# Substitutions in a minibinder against Spiroplasma YjcF

The target is the putative N-acetyltransferase YjcF from Spiroplasma, or possibly one domain of it.

Target sequence: MQNTIIFKSAKGTNNSIYTDALIIRKVVFVDEQHVPLAEEVDQYDQTANHLVGYYDNKPVCCARILQQDENWFLGRIAVLKSYRHHQVGTVLLQTLLNYVQTNH

Starting minibinder sequence: QSLLDYFKDGATQEQIISDNGFTIILEFPKDFKLLDVEEDENEDFDDIFSEVPGLEIGISLSKNKITIKIKANKPHKKIDKLHLFIAKPLKQ

Structure prediction before any mutation:
Amino acid sequence: MQNTIIFKSAKGTNNSIYTDALIIRKVVFVDEQHVPLAEEVDQYDQTANHLVGYYDNKPVCCARILQQDENWFLGRIAVLKSYRHHQVGTVLLQTLLNYVQTNH
Amino acid sequence: QSLLDYFKDGATQEQIISDNGFTIILEFPKDFKLLDVEEDENEDFDDIFSEVPGLEIGISLSKNKITIKIKANKPHKKIDKLHLFIAKPLKQ
């Protein structure tokens, strides 16, 4: 997908970016990987930056970015099943690395 | 590009396997960089992010080195490819 994914990010849980990220996380981690919801949603969501990629205005991928000093933790990285094998995960990783590089 | 080529340029790798999971720690000297916006179109990471339970990528940027810590619940062959995409030698 050459130039069609729009990425948006927001800090914390009181925003639509987090709502979109959590929907993707529930589908991929809770439903597909059978992670209990109580383990998937944790306290770090409140202080993290949440990243969501949108294709044709639909949320299709997400990640969670935590920073502690010079340490960056990239987790909750997911691509919705119907958008896999279209390099969405590659573009997501590129976006995450650029985020770290520009904000350190 | 292979991990052996990075070792010739000063990179190091450590693997930790425990009851709590699998961790690869990669250290690169400062003449490596995080990948910029250029695409490596031959890699497909869509499955690894959704197939590898517990996947987390840690990045530490210091004055002297780049440390990349890749965690997962257990080893996965696709984890080895992540290091080639995340950091590479500065060309000049």

All structures and binding outcomes here are computed predictions, and none has been measured in an experiment.

1. With tyrosine in place of Phe22 and serine in place of Pro89 in the binder, computed binding goes up sharply over the starting design. Position 22, on the second strand, has no lasting contact with the target in either form. Pro89, in the second helix, has none either, but Ser89 rests against target Leu97 and makes a backbone hydrogen bond to Gln101. Binder Asp44 also gains contacts along the target loop from His85 to Gln87, while binder Leu34, Asp47 and Ile59 lose contacts with target Gln101, His85 and Val100, respectively. Serine looks the likelier cause, though this mutant alone cannot separate the substitutions. Both are carried forward into the reference, the best design so far, from which each new mutant is made and against which it is judged.

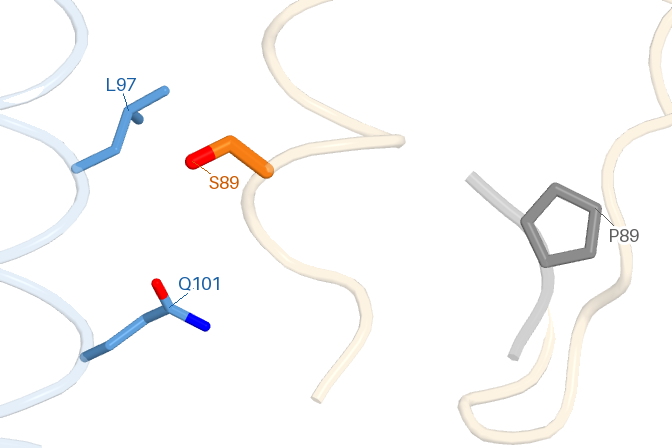
Serine (orange) in place of Pro89 (gray), with target Leu97 and Gln101 in blue and the old binder laid onto the new pose. Dashes in these pictures mark polar contacts in a single prediction; the text follows the consensus of the predictions, so the two can differ.

2. Phenylalanine in place of Ile57 leaves computed binding about level. This residue lies on the binder's third strand, where it pairs backbone to backbone with target Leu74 and also packs against it. The ring preserves both interactions and reaches on to target Ile77 and Leu93. This hydrophobic patch appears to have room for a larger side chain, but the added contact brings no clear benefit, and the reference keeps Ile57.

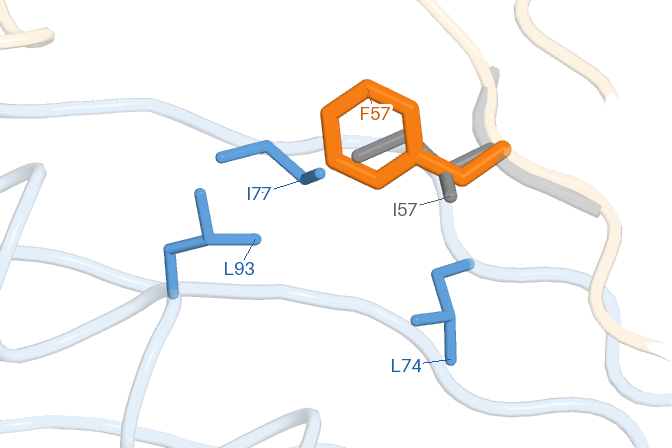
Phenylalanine in place of Ile57, with target Leu74, Ile77 and Leu93.

3. Leucine in place of Glu43 is expected neither to help nor to hurt. The residue sits in the loop before the binder's first helix and makes a backbone hydrogen bond to target Thr90 with either side chain. A contact through the main chain probably explains why an acidic residue can give way to a hydrophobic one with so little effect. Glu43 stays.

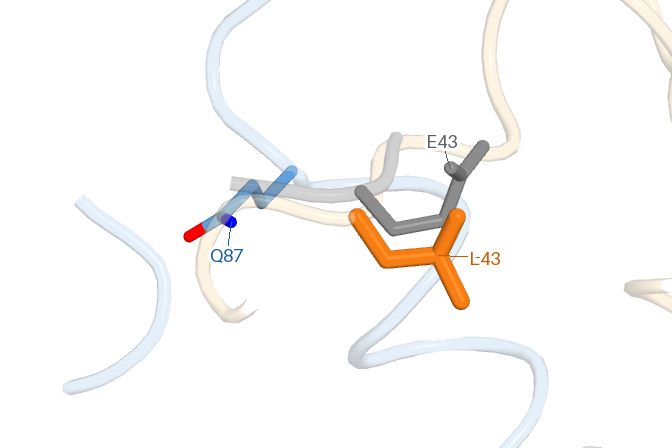
Leucine in place of Glu43, shown with target Gln87.

4. Proline in place of Ser89, restoring the starting residue, is predicted to impair binding severely. The position loses its packing against target Leu97 and its backbone hydrogen bond to Gln101. Other contacts shift too: binder Phe49 leaves target Leu93, while binder Leu34 and Ile59 meet target Val100. Because Tyr22 is still present, this mutant isolates position 89 and supports serine as the main source of the earlier gain. Proline lacks an amide hydrogen and restricts the backbone, so it plausibly distorts this end of the helix. The reference keeps Ser89.

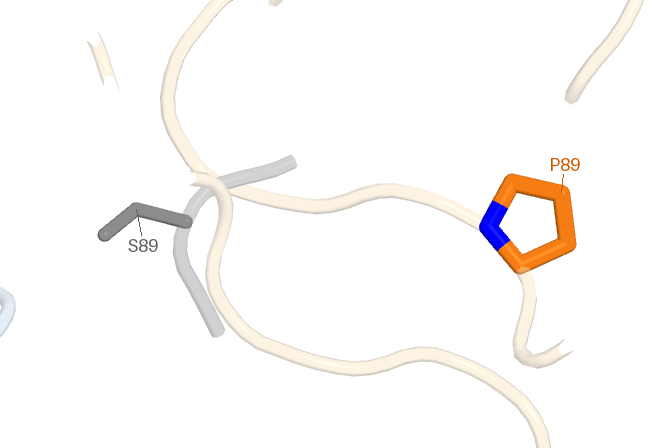
Proline in place of Ser89, with the old binder laid onto the new pose and no target residue near enough to draw.

5. With aspartate in place of Asn42, the modelled interaction is about as strong as before. In the reference, this binder loop residue only grazes target Gln87, whereas aspartate makes a backbone hydrogen bond to it. Nearby, however, binder Asp44 loses its packing against target His85 and its hydrogen bond to the backbone of His86. The gain and the losses may cancel, and the substitution is not kept.

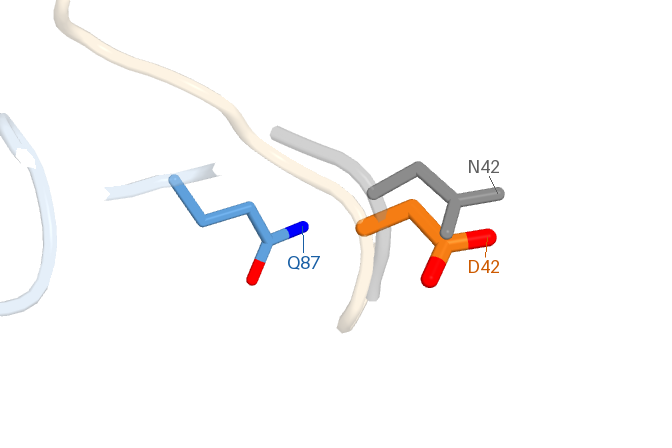
Aspartate in place of Asn42, beside target Gln87.

6. Aspartate in place of Asn64 is predicted to improve binding. Neither residue makes a persistent contact with the target from this loop beyond the third strand, and the only change at the interface is that binder Phe85 no longer lies against target Gln94. The contacts do not explain the gain, although the added negative charge might affect the loop's shape or longer-range electrostatics. This mutant becomes the reference, which now carries Tyr22, Asp64 and Ser89.

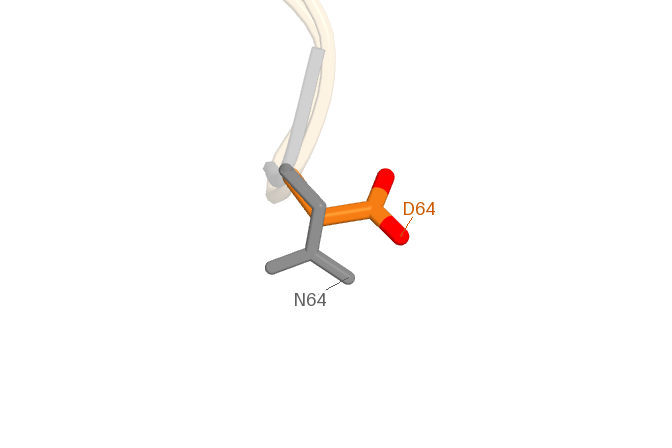
Aspartate in place of Asn64, with no target residue close enough to show.

7. Tyrosine in place of Ile57 makes the modelled interaction much weaker. Like phenylalanine, it keeps the strand pairing with target Leu74 and packs against Leu74, Ile77 and Leu93. Elsewhere, binder Glu41 loses its backbone hydrogen bond to target Gln87, and binder Pro53 comes away from target Gln33. Since phenylalanine is tolerated, albeit in the earlier reference, the ring alone is unlikely to be the problem. The hydroxyl is the likelier cause, as it adds length and is costly to bury among hydrophobic side chains without a hydrogen-bonding partner. Ile57 is retained.

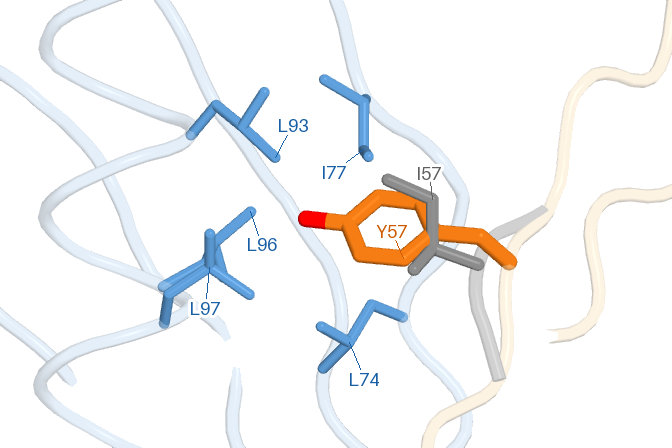
Tyrosine in place of Ile57, among target Leu74, Ile77, Leu93, Leu96 and Leu97.

8. With glutamate in place of Asp46 and asparagine in place of Leu61, computed binding goes down steeply. Asp46, in the binder's first helix, lies against target Arg84 and hydrogen bonds to the backbone of His85 and Gly89. Glutamate keeps these contacts and adds bonds to the target backbone from His86 to Val88. On the third strand, Asn61 still pairs with target Glu70 but loses leucine's packing against target His104. Binder Glu41, Asp44 and Phe45 also lose contacts. The longer acid may displace its neighbors, the lost leucine packing may matter, or both. The extra hydrogen bonds do not rescue the mutant, and neither substitution is kept.

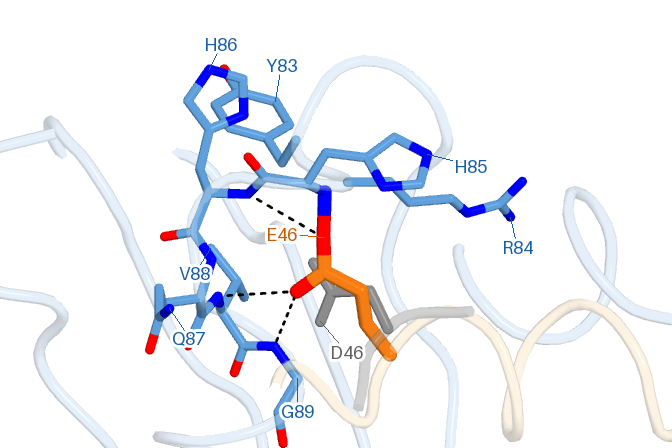
Glutamate in place of Asp46, with the target stretch from Tyr83 to Gly89.

9. Serine in place of Phe85 is expected to hurt. From the binder's second helix, the phenyl ring covers Thr90, Leu93 and Leu97 along one face of a target helix, whereas serine scarcely reaches Leu93. Binder Ile57 and Leu82 pick up packing nearby, but Asp44, Phe45 and Phe49 lose some. A small polar residue probably leaves this largely hydrophobic surface poorly covered. The reference keeps Phe85.

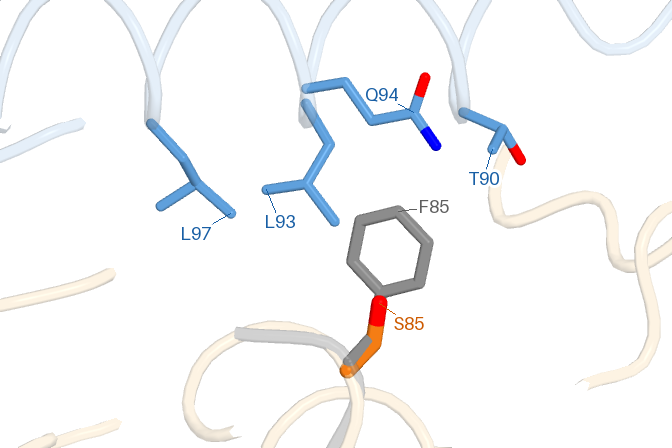
Serine in place of Phe85, with target Thr90, Leu93, Gln94 and Leu97.

10. Threonine in place of Phe45 has little effect on predicted binding. Phe45, in the first helix, packs against target Thr90 and Leu93 and makes a backbone hydrogen bond to Thr90, while threonine only brushes Thr90. The binder loop from Glu41 to Glu43 also loses its backbone hydrogen bonds to target Gln87 and Thr90. Meanwhile, binder Asp46 gains bonds to the backbone of target His86 and Gln87, which may compensate. The reference is unchanged.

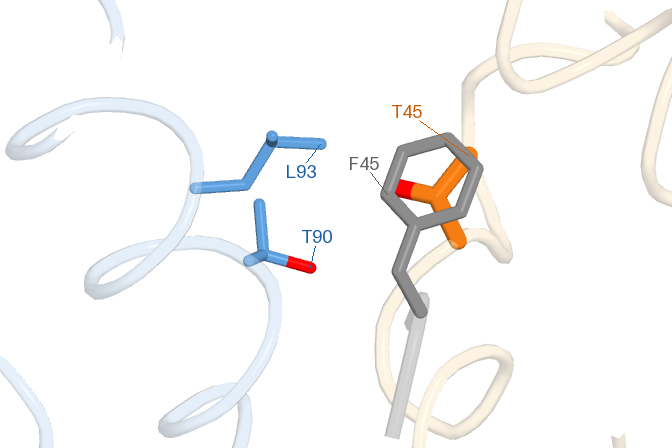
Threonine in place of Phe45, with target Thr90 and Leu93.

11. With serine in place of Asp46, the modelled interaction gets weaker. Serine still lies against target Arg84 and bonds to the backbone of Gly89, and it newly touches Val79, but the bond to the backbone of His85 is gone. New contacts from binder Asp44, Glu56 and Ile57 do not make up the difference. This single substitution suggests that the target loop prefers a carboxylate, which can accept hydrogen bonds from backbone amides over a wider span than a short hydroxyl side chain can. Asp46 stays.

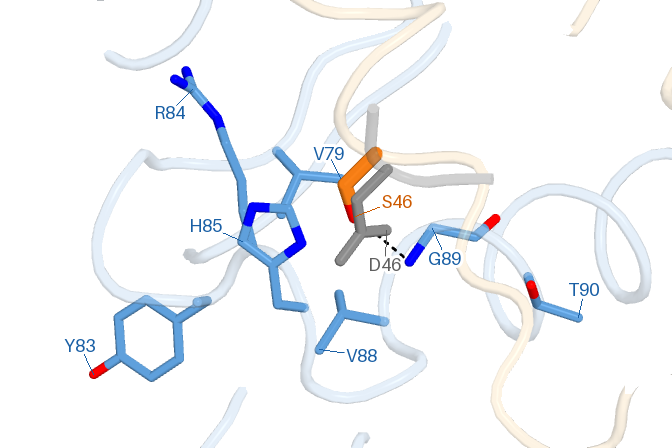
Serine in place of Asp46, with target residues including Val79, Arg84, His85 and Gly89.

12. Arginine in place of Phe85 is predicted to impair binding. The ring's packing against target Thr90, Leu93 and Leu97 gives way to glancing contact with Thr90, Leu93 and Gln94. As with serine here, binder Ile57 and Leu82 gain contacts with target Ile77 and Leu93, respectively, without offsetting the loss. A small polar residue and a long charged one both fall short, which suggests that this site needs hydrophobic bulk. Phe85 is retained.

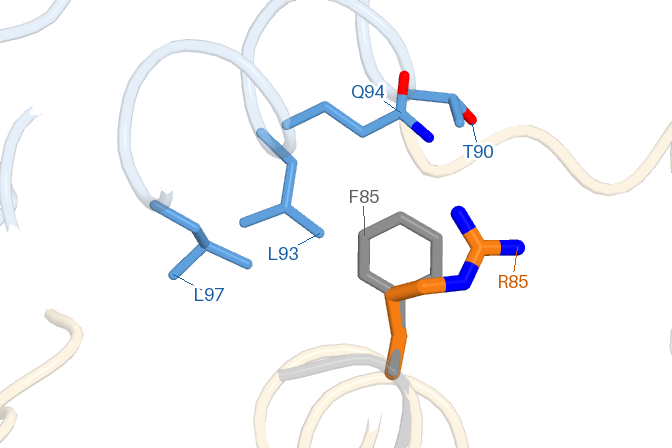
Arginine in place of Phe85, with target Thr90, Leu93, Gln94 and Leu97.

13. Leucine in place of Phe45, together with arginine in place of Lys91, leaves the modelled interaction essentially unchanged. Position 91, near the binder's C terminus, has no stable target contact in either form. Leu45 makes only marginal contact with target Thr90 and Leu93 and loses the backbone hydrogen bond to Thr90. The rearrangement seen with threonine recurs: binder Glu41 to Glu43 lose their backbone bonds, and Asp46 engages target His86 and Gln87. This region seems to have alternative arrangements of similar merit. Neither substitution is carried forward.

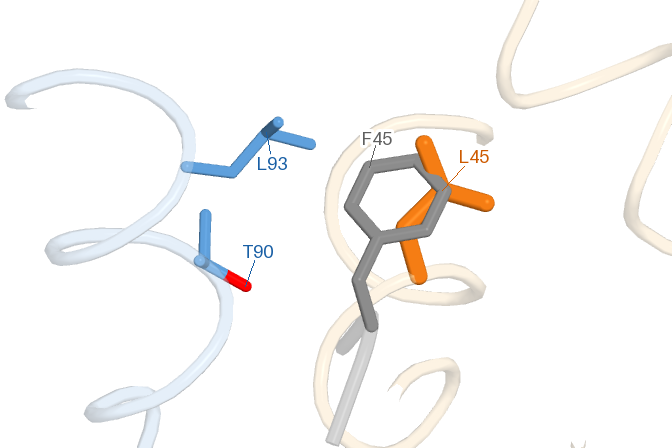
Leucine in place of Phe45, with target Thr90 and Leu93.

14. With alanine in place of Glu43 and aspartate in place of Ser89, computed binding goes down. Ala43 keeps the backbone hydrogen bond to target Thr90 and adds a bond to Gln87. Asp89 still meets target Leu97 but lacks serine's hydrogen bonds to Gln94 and Gln101, and binder Phe85 shifts from target Leu97 to Gln94. Given that position 43 tolerates leucine, aspartate is the more plausible cause, perhaps because it puts a charge beside a hydrophobic surface. Neither substitution is tested alone, however, and both are dropped.

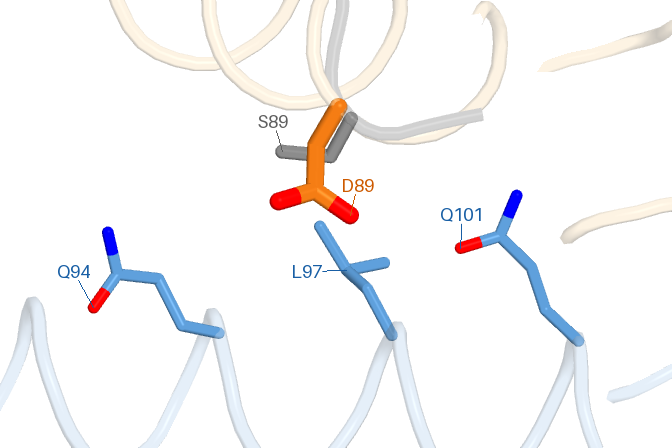
Aspartate in place of Ser89, with target Gln94, Leu97 and Gln101.

15. Tyrosine in place of Asp46, combined with glutamine in place of Ser89, is expected to hurt binding. Tyr46 lies against target Val79, Arg84 and His85 but makes none of aspartate's hydrogen bonds to the target backbone. Gln89 keeps contact with target Leu97 and loses the bonds to Gln94 and Gln101. Binder Glu41 to Glu43 lose their backbone bonds as well. Both substituted positions retain packing while giving up polar contacts, so either could be responsible. The reference stands.

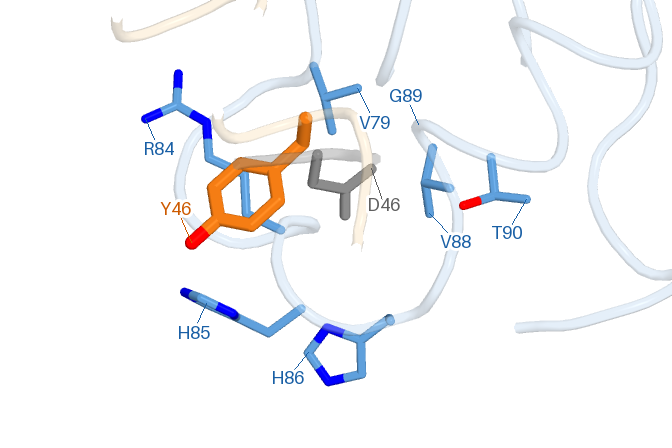
Tyrosine in place of Asp46, with target residues including Val79, Arg84, His85 and Gly89.

16. With leucine in place of Phe45 and lysine in place of Glu56, computed binding holds roughly steady. Leu45 again only skims target Thr90 and Leu93, with the same exchange of loop hydrogen bonds for Asp46 contacts. Glu56, on the binder's third strand, lightly touches target Phe73, Leu74 and Gly75, while lysine brings a positive charge close to target Arg76. Any repulsion seems minor, perhaps because both side chains are flexible. Neither substitution is kept.

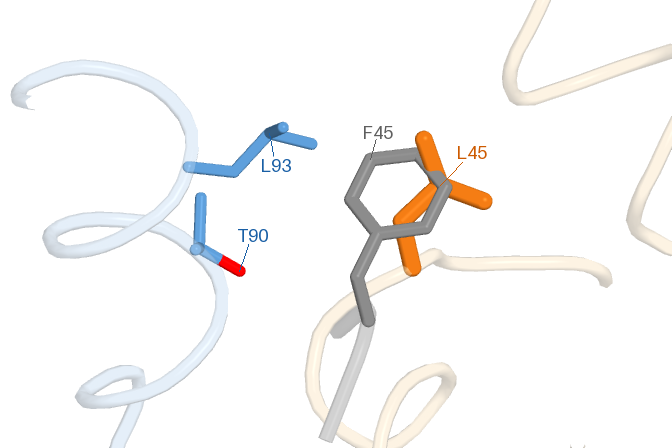
Leucine in place of Phe45, shown beside target Thr90 and Leu93.

The best design overall is mutant 6, which is predicted to bind far better than the starting design and has a confidently modelled interface. It carries tyrosine in place of Phe22, aspartate in place of Asn64 and serine in place of Pro89.

Final sequence: QSLLDYFKDGATQEQIISDNGYTIILEFPKDFKLLDVEEDENEDFDDIFSEVPGLEIGISLSKDKITIKIKANKPHKKIDKLHLFIAKSLKQ

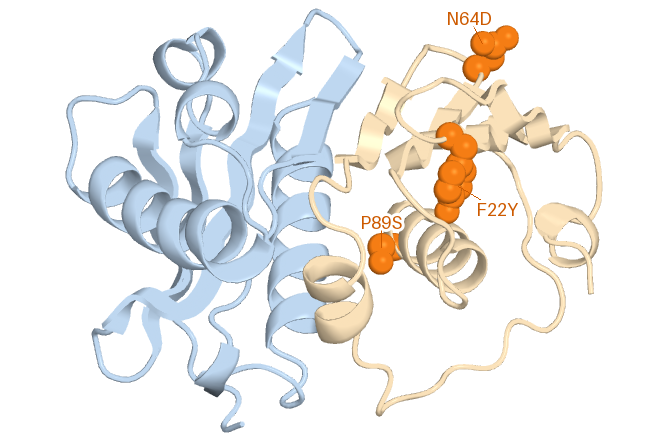
The whole final complex, with the target in pale blue, the binder in pale orange and the side chains that differ from the start as orange spheres.

The predictions favor a binder that covers the target helix from Thr90 to Gln101, hydrogen bonds to the backbone from His85 to Gly89, and pairs with the target's backbone from Glu70 to Leu74. Against the helix, they favor a large hydrophobic residue at binder position 85, where phenylalanine outperforms serine and arginine. At binder position 89 they favor serine, which combines packing with hydrogen bonds. Proline is the clearest residue to avoid there, while aspartate and glutamine are suspect only from double mutants. For the backbone around target His85, aspartate at binder position 46 is preferred, although serine is the only alternative tested alone.

The strand pairing runs through the main chain of binder Ile57, Ile59 and Leu61. Position 57 accepts nonpolar isoleucine or phenylalanine but disfavors tyrosine, and keeping Leu61 against target His104 is the cautious choice. Binder Asp64 is favored for reasons the contacts do not reveal, and Tyr22 has no demonstrated benefit of its own. Binder positions 42, 43, 45, 56 and 91 each tolerate at least one substitution with no clear change in predicted binding.